Point mutations in a minibinder against a Ruminococcus ImmA/IrrE family metallo-endopeptidase

The starting design is a helical minibinder of 79 residues that lays its second helix across strands and loops of an ImmA/IrrE family metallo-endopeptidase from Ruminococcus. All structures here are predicted, and effects on binding are computed from them rather than measured.

Target: MDSDAVYRQIRNLIQHWGTNDPLQLAADMGIMLYDCPDFSQLLGMYTCRWRHRIVLMNPNVHENLYRMVLAHEIGHDQLHRHLAGGEGLREFRLFHTSSQTEYEANVWAAHLLIDNGELMELILNGYDAAAAASMLGVDVNLLLIKVQQMQKLGMRLRLPYAPDSTFFRKIRES

Starting design: GKEVRDYIKKVKKLLKDPNATLEQLKTAQADLIVYVILLSMQKDTPEVRRLKKQANKLIKEVDKKYDKVAKKLAEKEGQ

Modelled complex:
């Protein structure tokens, strides 16, 4: 995955639609979003069938978690739909284990939900990773993924600890 | 059409399977929901209406079997 290309794609996407809110983006981009209150352990699912881009969501979670899961599923629509078409995305959905594709969706979500400038301001003002994540309404592991990506783009940032890339997989499976 | 009918047959077979797992039942529920959504966007024909009715009925049957299997597993774990 080309991290610089993903970041540029998301910048262009936000500029085009005028928002980084995943709920608004799904609507604007023609991704069909359905809340399924009967879900218990499953947090979200992305599928592309009959040329329709569909996300099923568990609404029984805190709004911050809902936003992160939705951003992750849109990441699958943007990064993994194009690789395989409808049949390939269907095969991808059958892979429920940790993989590069799940990490890539997390990177996508991190870039969408966390603005570079806003994160830099929090770090420069002395907030640690947990406080910055809380202020941004994201899980600390997603924040750490964002920091790692910003370092790959040439920004000098201090990392307090390694990100846990399995976080969203545990949420989807449980 | 044929895709939905084939999947309905697969779910009916799953409902008769005494070894059906919670994961299989949850997956079937999610897939049936997707098919109802997809069918709702098709031209409203007698075939589409019939398939939607069958899928909605199966969603309820899968939910009932899920609860039964989950209860049986919980009783086994509590021993």
């Amino acid at each position: 995955m080309d991290s610089d290309a993903v970041y540029r794609q998301i910048r262009n996407l936000i500029q085009h639609w005028g928002t980084n809110d995943p709920l608004q983006l799904a609507a604007d981009m023609g991704i069909m979003l359905y809340d399924c209150p009967d879900f218990s352990q499953l947090l979200g699912m992305y599928t592309c069938r009959w040329r329709h881009r569909i996300v099923l969501m568990n609404p029984n979670v805190h709004e911050n978690l809902y936003r992160m899961v939705l951003a992750h599923e849109i990441g699958h629509d943007q990064l993994h739909r194009h690789l395989a078409g409808g049949e390939g995305l269907r095969e991808f959905r059958l892979f429920h284990t940790s993989s590069q594709t799940e990490y890539e969706a997390n990177v996508w979500a991190a870039h969408l939900l966390i603005d570079n400038g806003e994160l830099m301001e929090l770090i420069l003002n002395g907030y640690d990773a947990a406080a910055a994540a809380s202020m941004l309404g994201v899980d600390v592991n997603l924040l750490l993924i964002k920091v790692q990506q910003m370092q790959k783009l040439g920004m000098r940032l201090r990392l307090p600890y390694a990100p846990d890339s399995t976080f969203f997989r545990k949420i989807r499976e449980s | 059409g044929k895709e939905v009918r084939d999947y309905i047959k697969k779910v009916k077979k799953l409902l008769k399977d005494p070894n059906a797992t919670l994961e299989q039942l949850k997956t079937a529920q999610a897939d049936l929901i997707v098919y109802v959504i997809l069918l709702s966007m098709q031209k409203d024909t007698p075939e589409v209406r019939r398939l939607k009715k069958q899928a909605n009925k199966l969603i309820k049957e899968v939910d009932k079997k899920y609860d039964k299997v989950a209860k049986k597993l919980a009783e086994k774990e509590g021993q």

The binder's Ala30, Ile33, Val34, Ile37, Leu38 and Met41 form a nonpolar stripe facing the target's strands. Its Asp31 pairs with target Arg49 and Arg93, while side chains from the first two helices gather around target Trp50. Each candidate carries one binder mutation and is compared with the reference, the best design up to that point.

The first candidate carries Tyr35→Ile. The tyrosine hydrogen-bonds to target Arg49 and rests against target Trp50. The candidate is a far poorer predicted binder, with no reliable placement on the target. Isoleucine is nonpolar but has neither a hydroxyl nor a flat ring, so greasiness alone appears insufficient here.

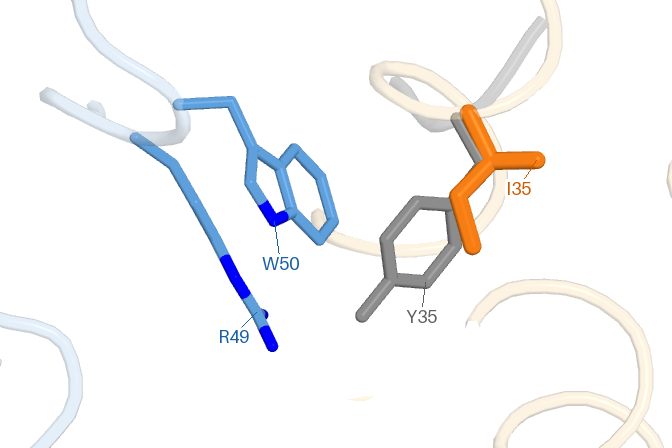
Tyr35→Ile beside target Arg49 and Trp50, with the old side chain in gray, the new one in orange and the target's residues in blue. Throughout, dashed lines are the polar contacts of just the one model drawn; a bond that most other predictions lack is treated as absent in the text.

Tyr35→Ser replaces the same ring, again next to target Arg49 and Trp50, with a small polar group. The calculation strongly disfavors it and finds no dependable binding mode. Serine keeps a hydroxyl but holds it close to the backbone. Together, the two substitutions suggest that the position needs tyrosine's reach, its aromatic face, or both.

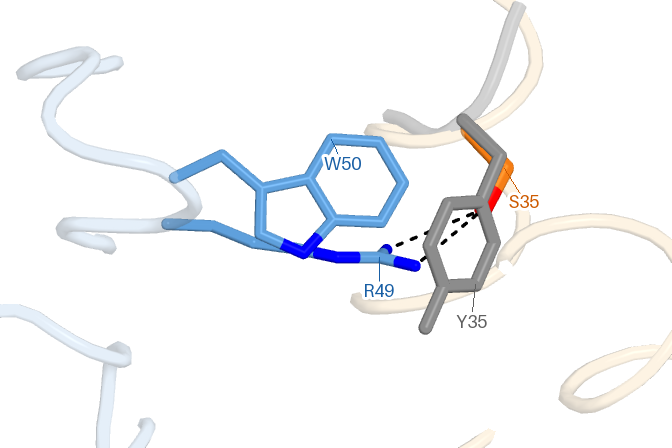
Tyr35→Ser, shown with target Arg49 and Trp50.

Leu39→Trp enlarges a residue that only grazes target Trp50. This candidate comes out far behind in the prediction, and its position on the target is uncertain. So faint an original contact explains little, although a bulky indole could crowd the side chains already surrounding Trp50.

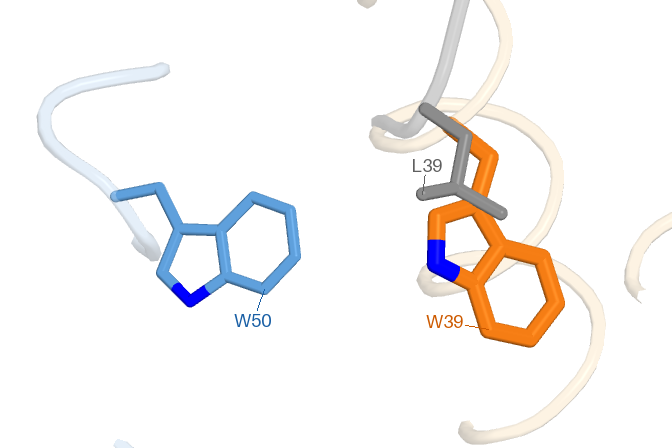
Leu39→Trp near target Trp50.

Ile37→Glu puts an acid where isoleucine lies against target Tyr34 and Ile54. The result is a much poorer predicted binder that lacks a well-defined docking position. A carboxylate on this nonpolar patch would probably give up its water without finding a compensating charge.

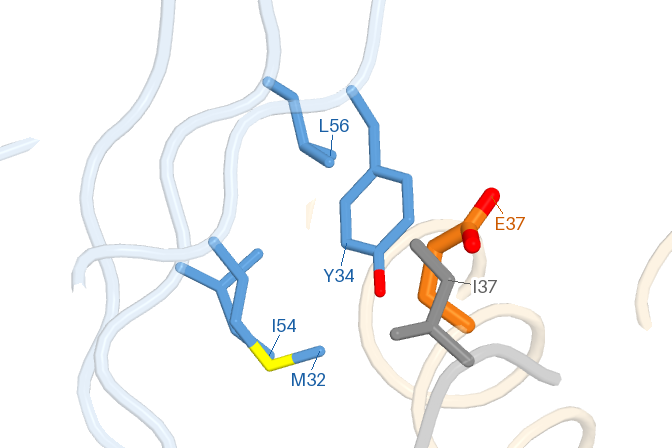
Ile37→Glu among target Met32, Tyr34, Ile54 and Leu56.

Ile37→Pro exchanges the same contact with target Tyr34 and Ile54 for a compact ring. It is heavily disfavored by the calculation, which again yields no trustworthy complex. Like glutamate, proline is unlikely to reproduce isoleucine's nonpolar fit, and it also lacks the backbone hydrogen needed in the middle of a helix.

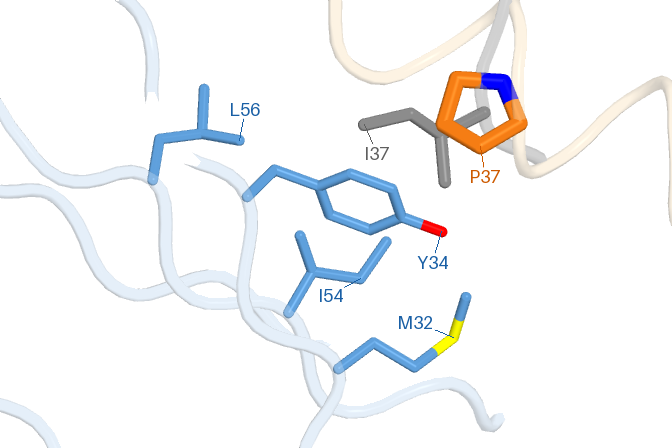
Ile37→Pro, laid onto the earlier design's pose, with target Met32, Tyr34, Ile54 and Leu56.

Lys26→Gln alters a second-helix residue that has no persistent contact with the target. The candidate is a far better predicted binder and becomes the reference. Gln26 nestles against target Phe39, Ser40 and Leu42 and hydrogen-bonds to the backbone of Ser40, Gln41 and Leu42. An amide both donates and accepts hydrogen bonds, which probably suits this loop better than lysine's donor-only tip. Nearby, binder Glu23 gains target Phe92, Thr27 gains Arg90, and Ala30 shifts from Met45 to Phe39. Binder Asp31 loses its salt bridges with the target's Arg93 side chain.

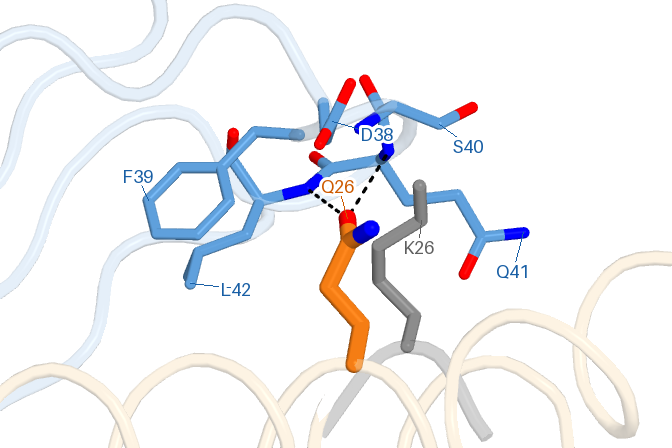
Lys26→Gln at the target loop comprising Asp38, Phe39, Ser40, Gln41 and Leu42.

With Gln26 in place, Met41→Phe changes a residue touching target Met32 and His52. The prediction is essentially unchanged, and the reference stays. Phenylalanine meets the same partners, suggesting that this end of the stripe accepts either a flexible chain or a ring.

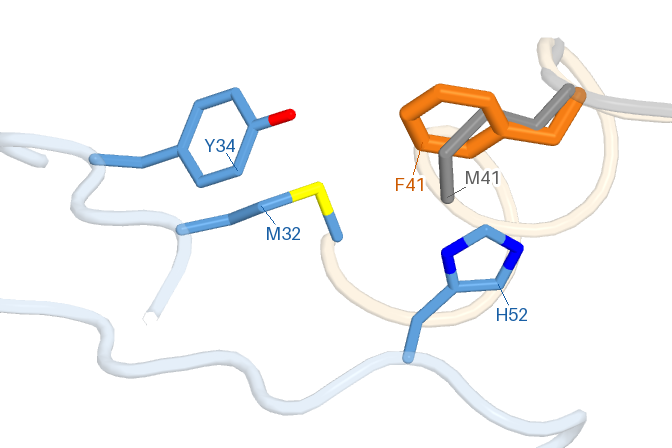
Met41→Phe alongside target Met32, Tyr34 and His52.

Leu38→Trp replaces a side chain seated among target Arg49, Trp50, His52 and Ile54. The candidate falls far behind in the prediction. The new indole reaches only target Trp50, and although binder Val34 now touches that residue too, Glu3 and Val4 lose it. Tryptophan seems too large for the leucine's niche and may push the first helix away.

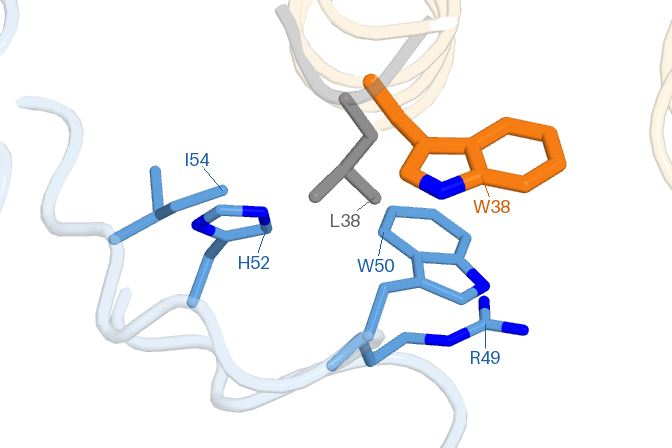
Leu38→Trp with target Arg49, Trp50, His52 and Ile54.

Val4→Leu lengthens a first-helix residue that leans on target Trp50. The calculation disfavors the change. Leu4 makes no lasting target contact, and binder Glu3 also stops nestling against Trp50. The shorter valine probably fits better where the first helix meets that ring.

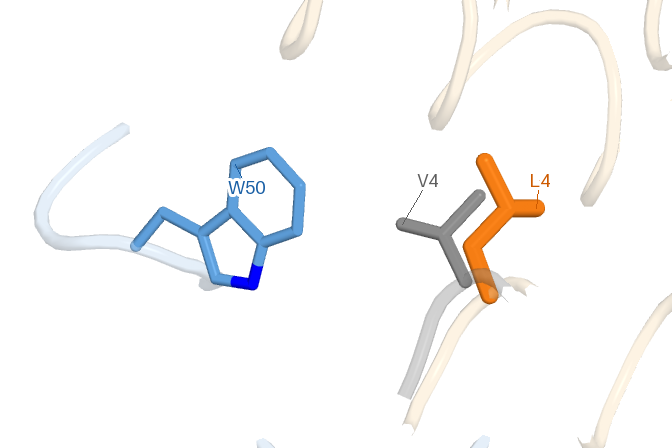
Val4→Leu next to target Trp50.

Val34→Leu makes the same exchange in the second helix, where valine contacts target Met45, Thr47 and Leu56. This candidate is a poorer predicted binder. Leucine keeps Thr47 and reaches Ile54 but gives up Met45 and Leu56, and binder Ile33 loses target Leu56 as well. The extra length may prevent the helix from lying close to the strands.

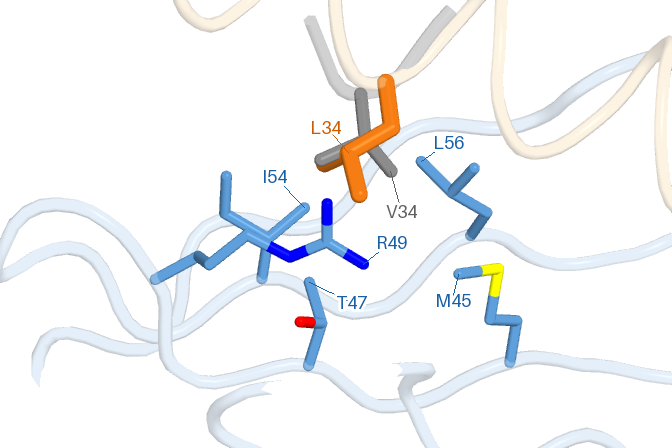
Val34→Leu facing target Met45, Thr47, Arg49, Ile54 and Leu56.

Ala30→Ser adds a hydroxyl to a small residue touching target Phe39. The candidate comes out level with the reference in the prediction and is not carried forward. Ser30 retains Phe39 and hydrogen-bonds to target Arg90. That bond may merely repay the cost of taking the hydroxyl out of water.

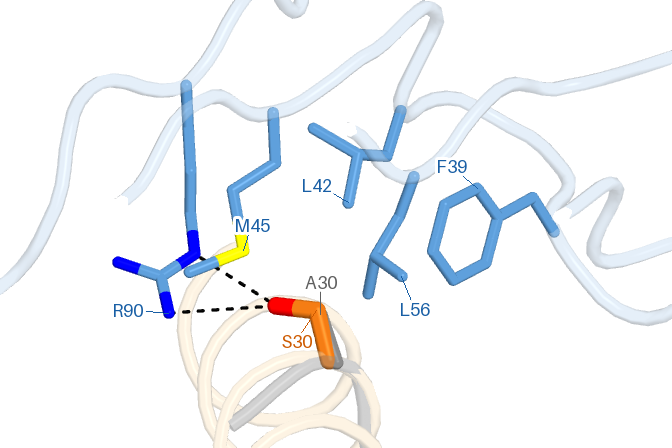
Ala30→Ser amid target Phe39, Leu42, Met45, Leu56 and Arg90.

Asp31→Asn removes the charge from a residue that, in the current reference, forms a salt bridge with target Arg90. The calculation favors this candidate, which becomes the new reference. Asn31 contacts target Met45 and Glu87 and hydrogen-bonds to Arg49 and the Glu87 backbone. Binder Tyr7 and Thr27 also engage Glu87, the tyrosine through a hydrogen bond, while binder Glu3 loses a salt bridge to target Arg49. A neutral amide can donate to a backbone carbonyl and does not repel glutamate, which may let this target loop draw closer.

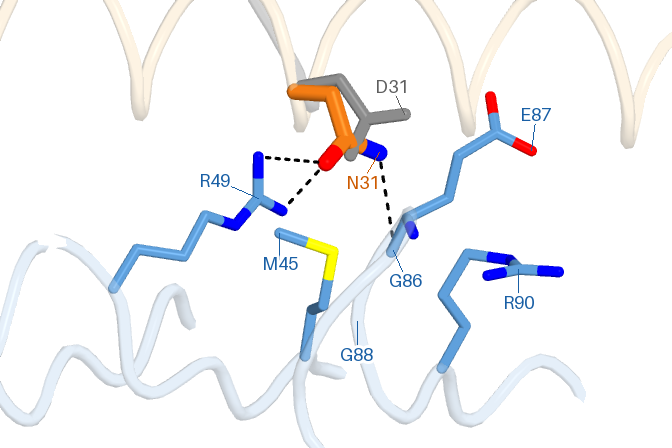
Asp31→Asn with target Met45, Arg49, Gly86, Glu87, Gly88 and Arg90.

On the design carrying Gln26 and Asn31, Thr27→Asp replaces a residue that touches target Glu87 and Arg90 and hydrogen-bonds to the latter. It comes out far behind in the prediction. Asp27 forms a salt bridge with Arg90 and meets Phe92 but leaves Glu87. Binder Tyr7 loses its hydrogen bond to Glu87, and Leu22 and Asn31 lose target Gln41 and Met45, respectively, although Val34 gains Met45 and Arg49. Repulsion from Glu87 plausibly outweighs the new ion pair.

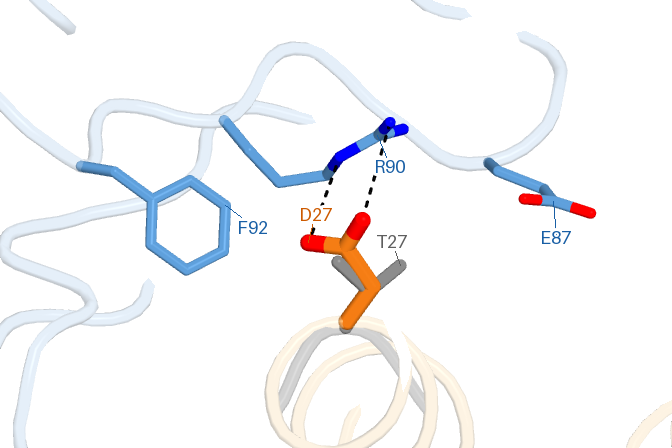
Thr27→Asp near target Glu87, Arg90 and Phe92.

Gln26→Tyr substitutes a ring for the amide that bonds to the target backbone from Ser40 to Leu42 and also touches Phe39 and Phe92. A poorer predicted binder results. Tyr26 contacts Leu42 and Phe92 but makes none of those bonds. Binder Gln29 and Tyr66 find hydrogen bonds to the target's Asp38 backbone and Gln41, while Leu22, Glu23 and Asn31 each lose a partner. The new bonds apparently cannot replace the amide's hold on the loop.

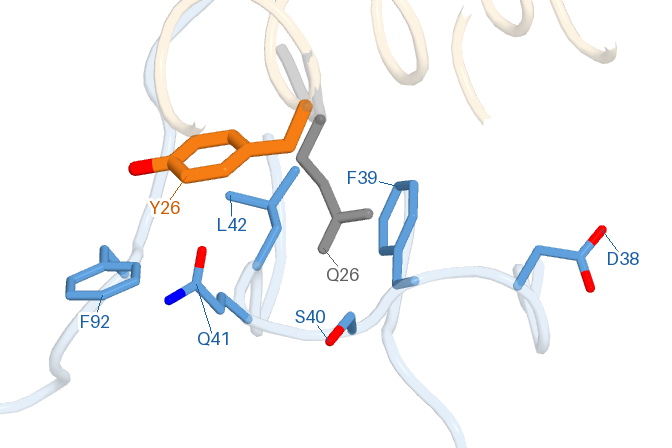
Gln26→Tyr with target Asp38, Phe39, Ser40, Gln41, Leu42 and Phe92.

Gln26→Leu puts a nonpolar side chain of similar size against the same target loop and Phe92. It is disfavored by the calculation. Leu26 touches target Gln41 and Phe92 without any backbone hydrogen bonds, and binder Leu22, Asn31 and Tyr66 lose contact with target Gln41, Met45 and Ser40, respectively. Lysine, tyrosine and leucine all trail glutamine in the predictions, which points to the amide rather than to bulk.

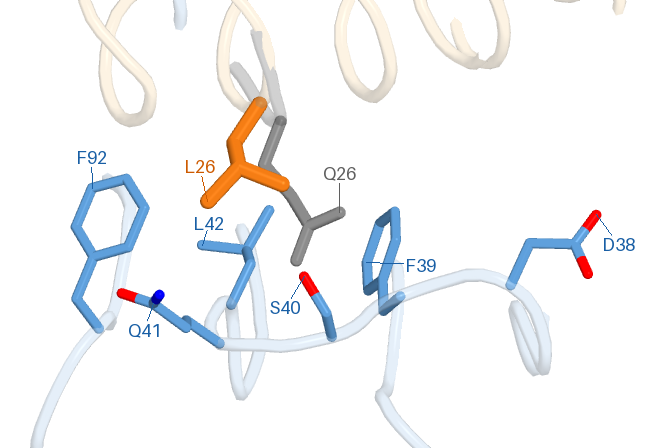
Gln26→Leu with target Asp38, Phe39, Ser40, Gln41, Leu42 and Phe92.

Leu39→Ile reshapes a side chain that now rests against target Trp50. Predicted binding is about the same, so leucine stays. Ile39 keeps the contact, binder Val34 gains target Arg49, and binder Gln26 lies less snugly against target Ser40. Given the earlier tryptophan result, this position seems to tolerate different branching more readily than added bulk.

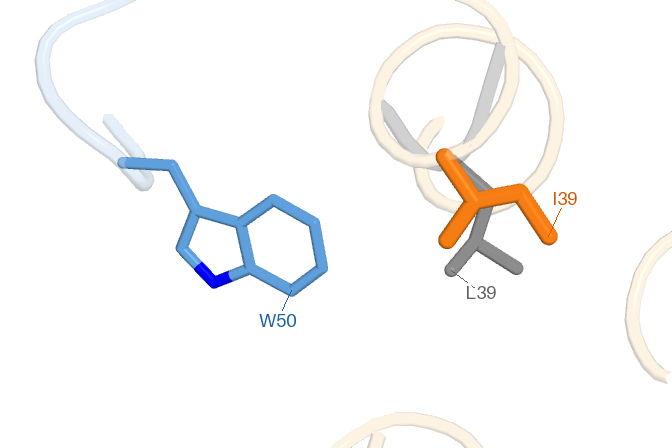
Leu39→Ile beside target Trp50.

Glu3→Ile replaces a residue that both hydrogen-bonds to and lies against target Trp50. The calculation shows no clear preference, and the reference is retained. Ile3 only brushes the indole, while binder Val34 picks up target Arg49. The hydrogen bond probably contributes little, as is common at an exposed edge where water competes.

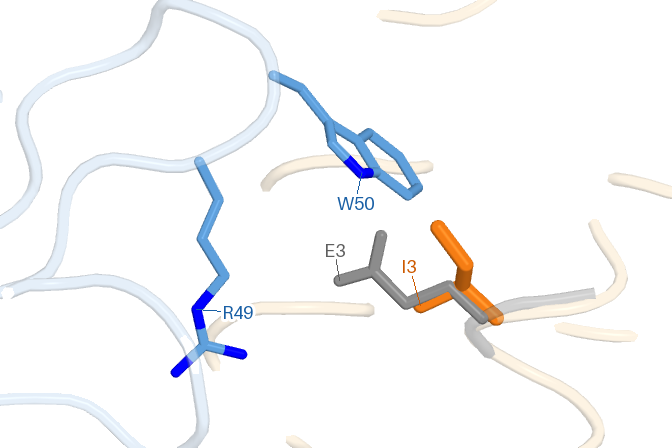
Glu3→Ile near target Arg49 and Trp50.

Leu22→Val shortens a residue in contact with target Gln41. The candidate comes out neither ahead nor behind in the prediction and is not adopted. Val22 still reaches Gln41, so this peripheral contact appears undemanding about length.

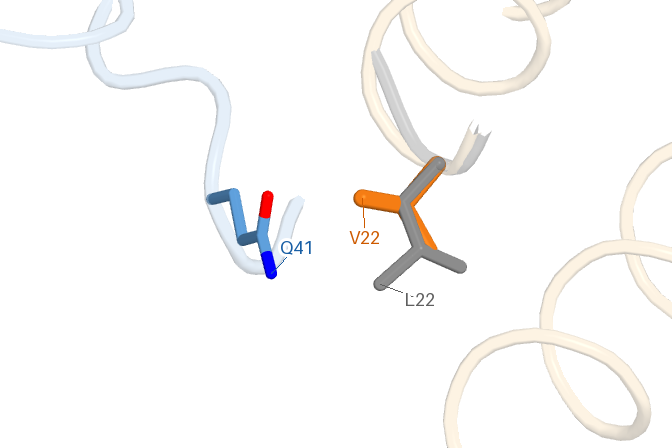
Leu22→Val next to target Gln41.

The best design overall carries Lys26→Gln and Asp31→Asn. It is a far better predicted binder than the starting design, and its interface is modelled with confidence.

Final design: GKEVRDYIKKVKKLLKDPNATLEQLQTAQANLIVYVILLSMQKDTPEVRRLKKQANKLIKEVDKKYDKVAKKLAEKEGQ

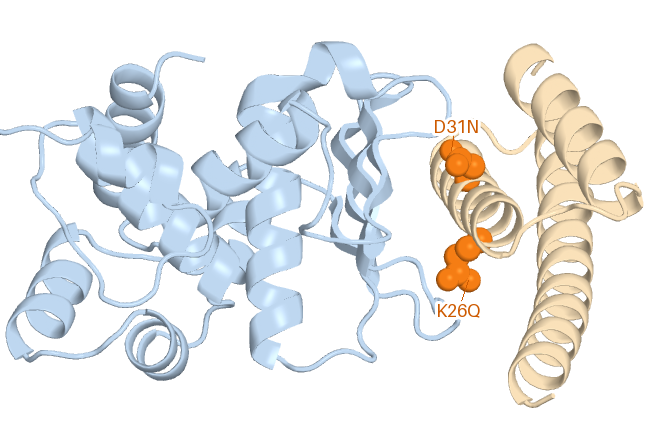
The whole final complex, with the target in pale blue, the binder in pale orange and the side chains that differ from the start as orange spheres.

Against this target, the predictions favor a closely fitted nonpolar stripe supported by neutral hydrogen-bonding groups. Binder Gln26 grips the backbone of the target's Ser40 to Leu42 loop, and Asn31 links target Arg49 with the Glu87 backbone. Thr27 suits the space between target Glu87 and Arg90. Along the strands, the favored residues are a compact valine at binder position 34, a nonpolar isoleucine at 37 and a leucine at 38. Around target Trp50, the calculation prefers Tyr35, which also bonds to Arg49, and the short Val4. Binder positions 3, 22, 30, 39 and 41 accept certain substitutions with no predicted gain.

The predictions argue against larger side chains at binder positions 4, 34, 38 and 39, against glutamate or proline at 37, and against giving up the Gln26 amide or the Tyr35 ring. They also disfavor aspartate at 27 and 31, near target Glu87, even though it can form a salt bridge with target Arg90 from either position.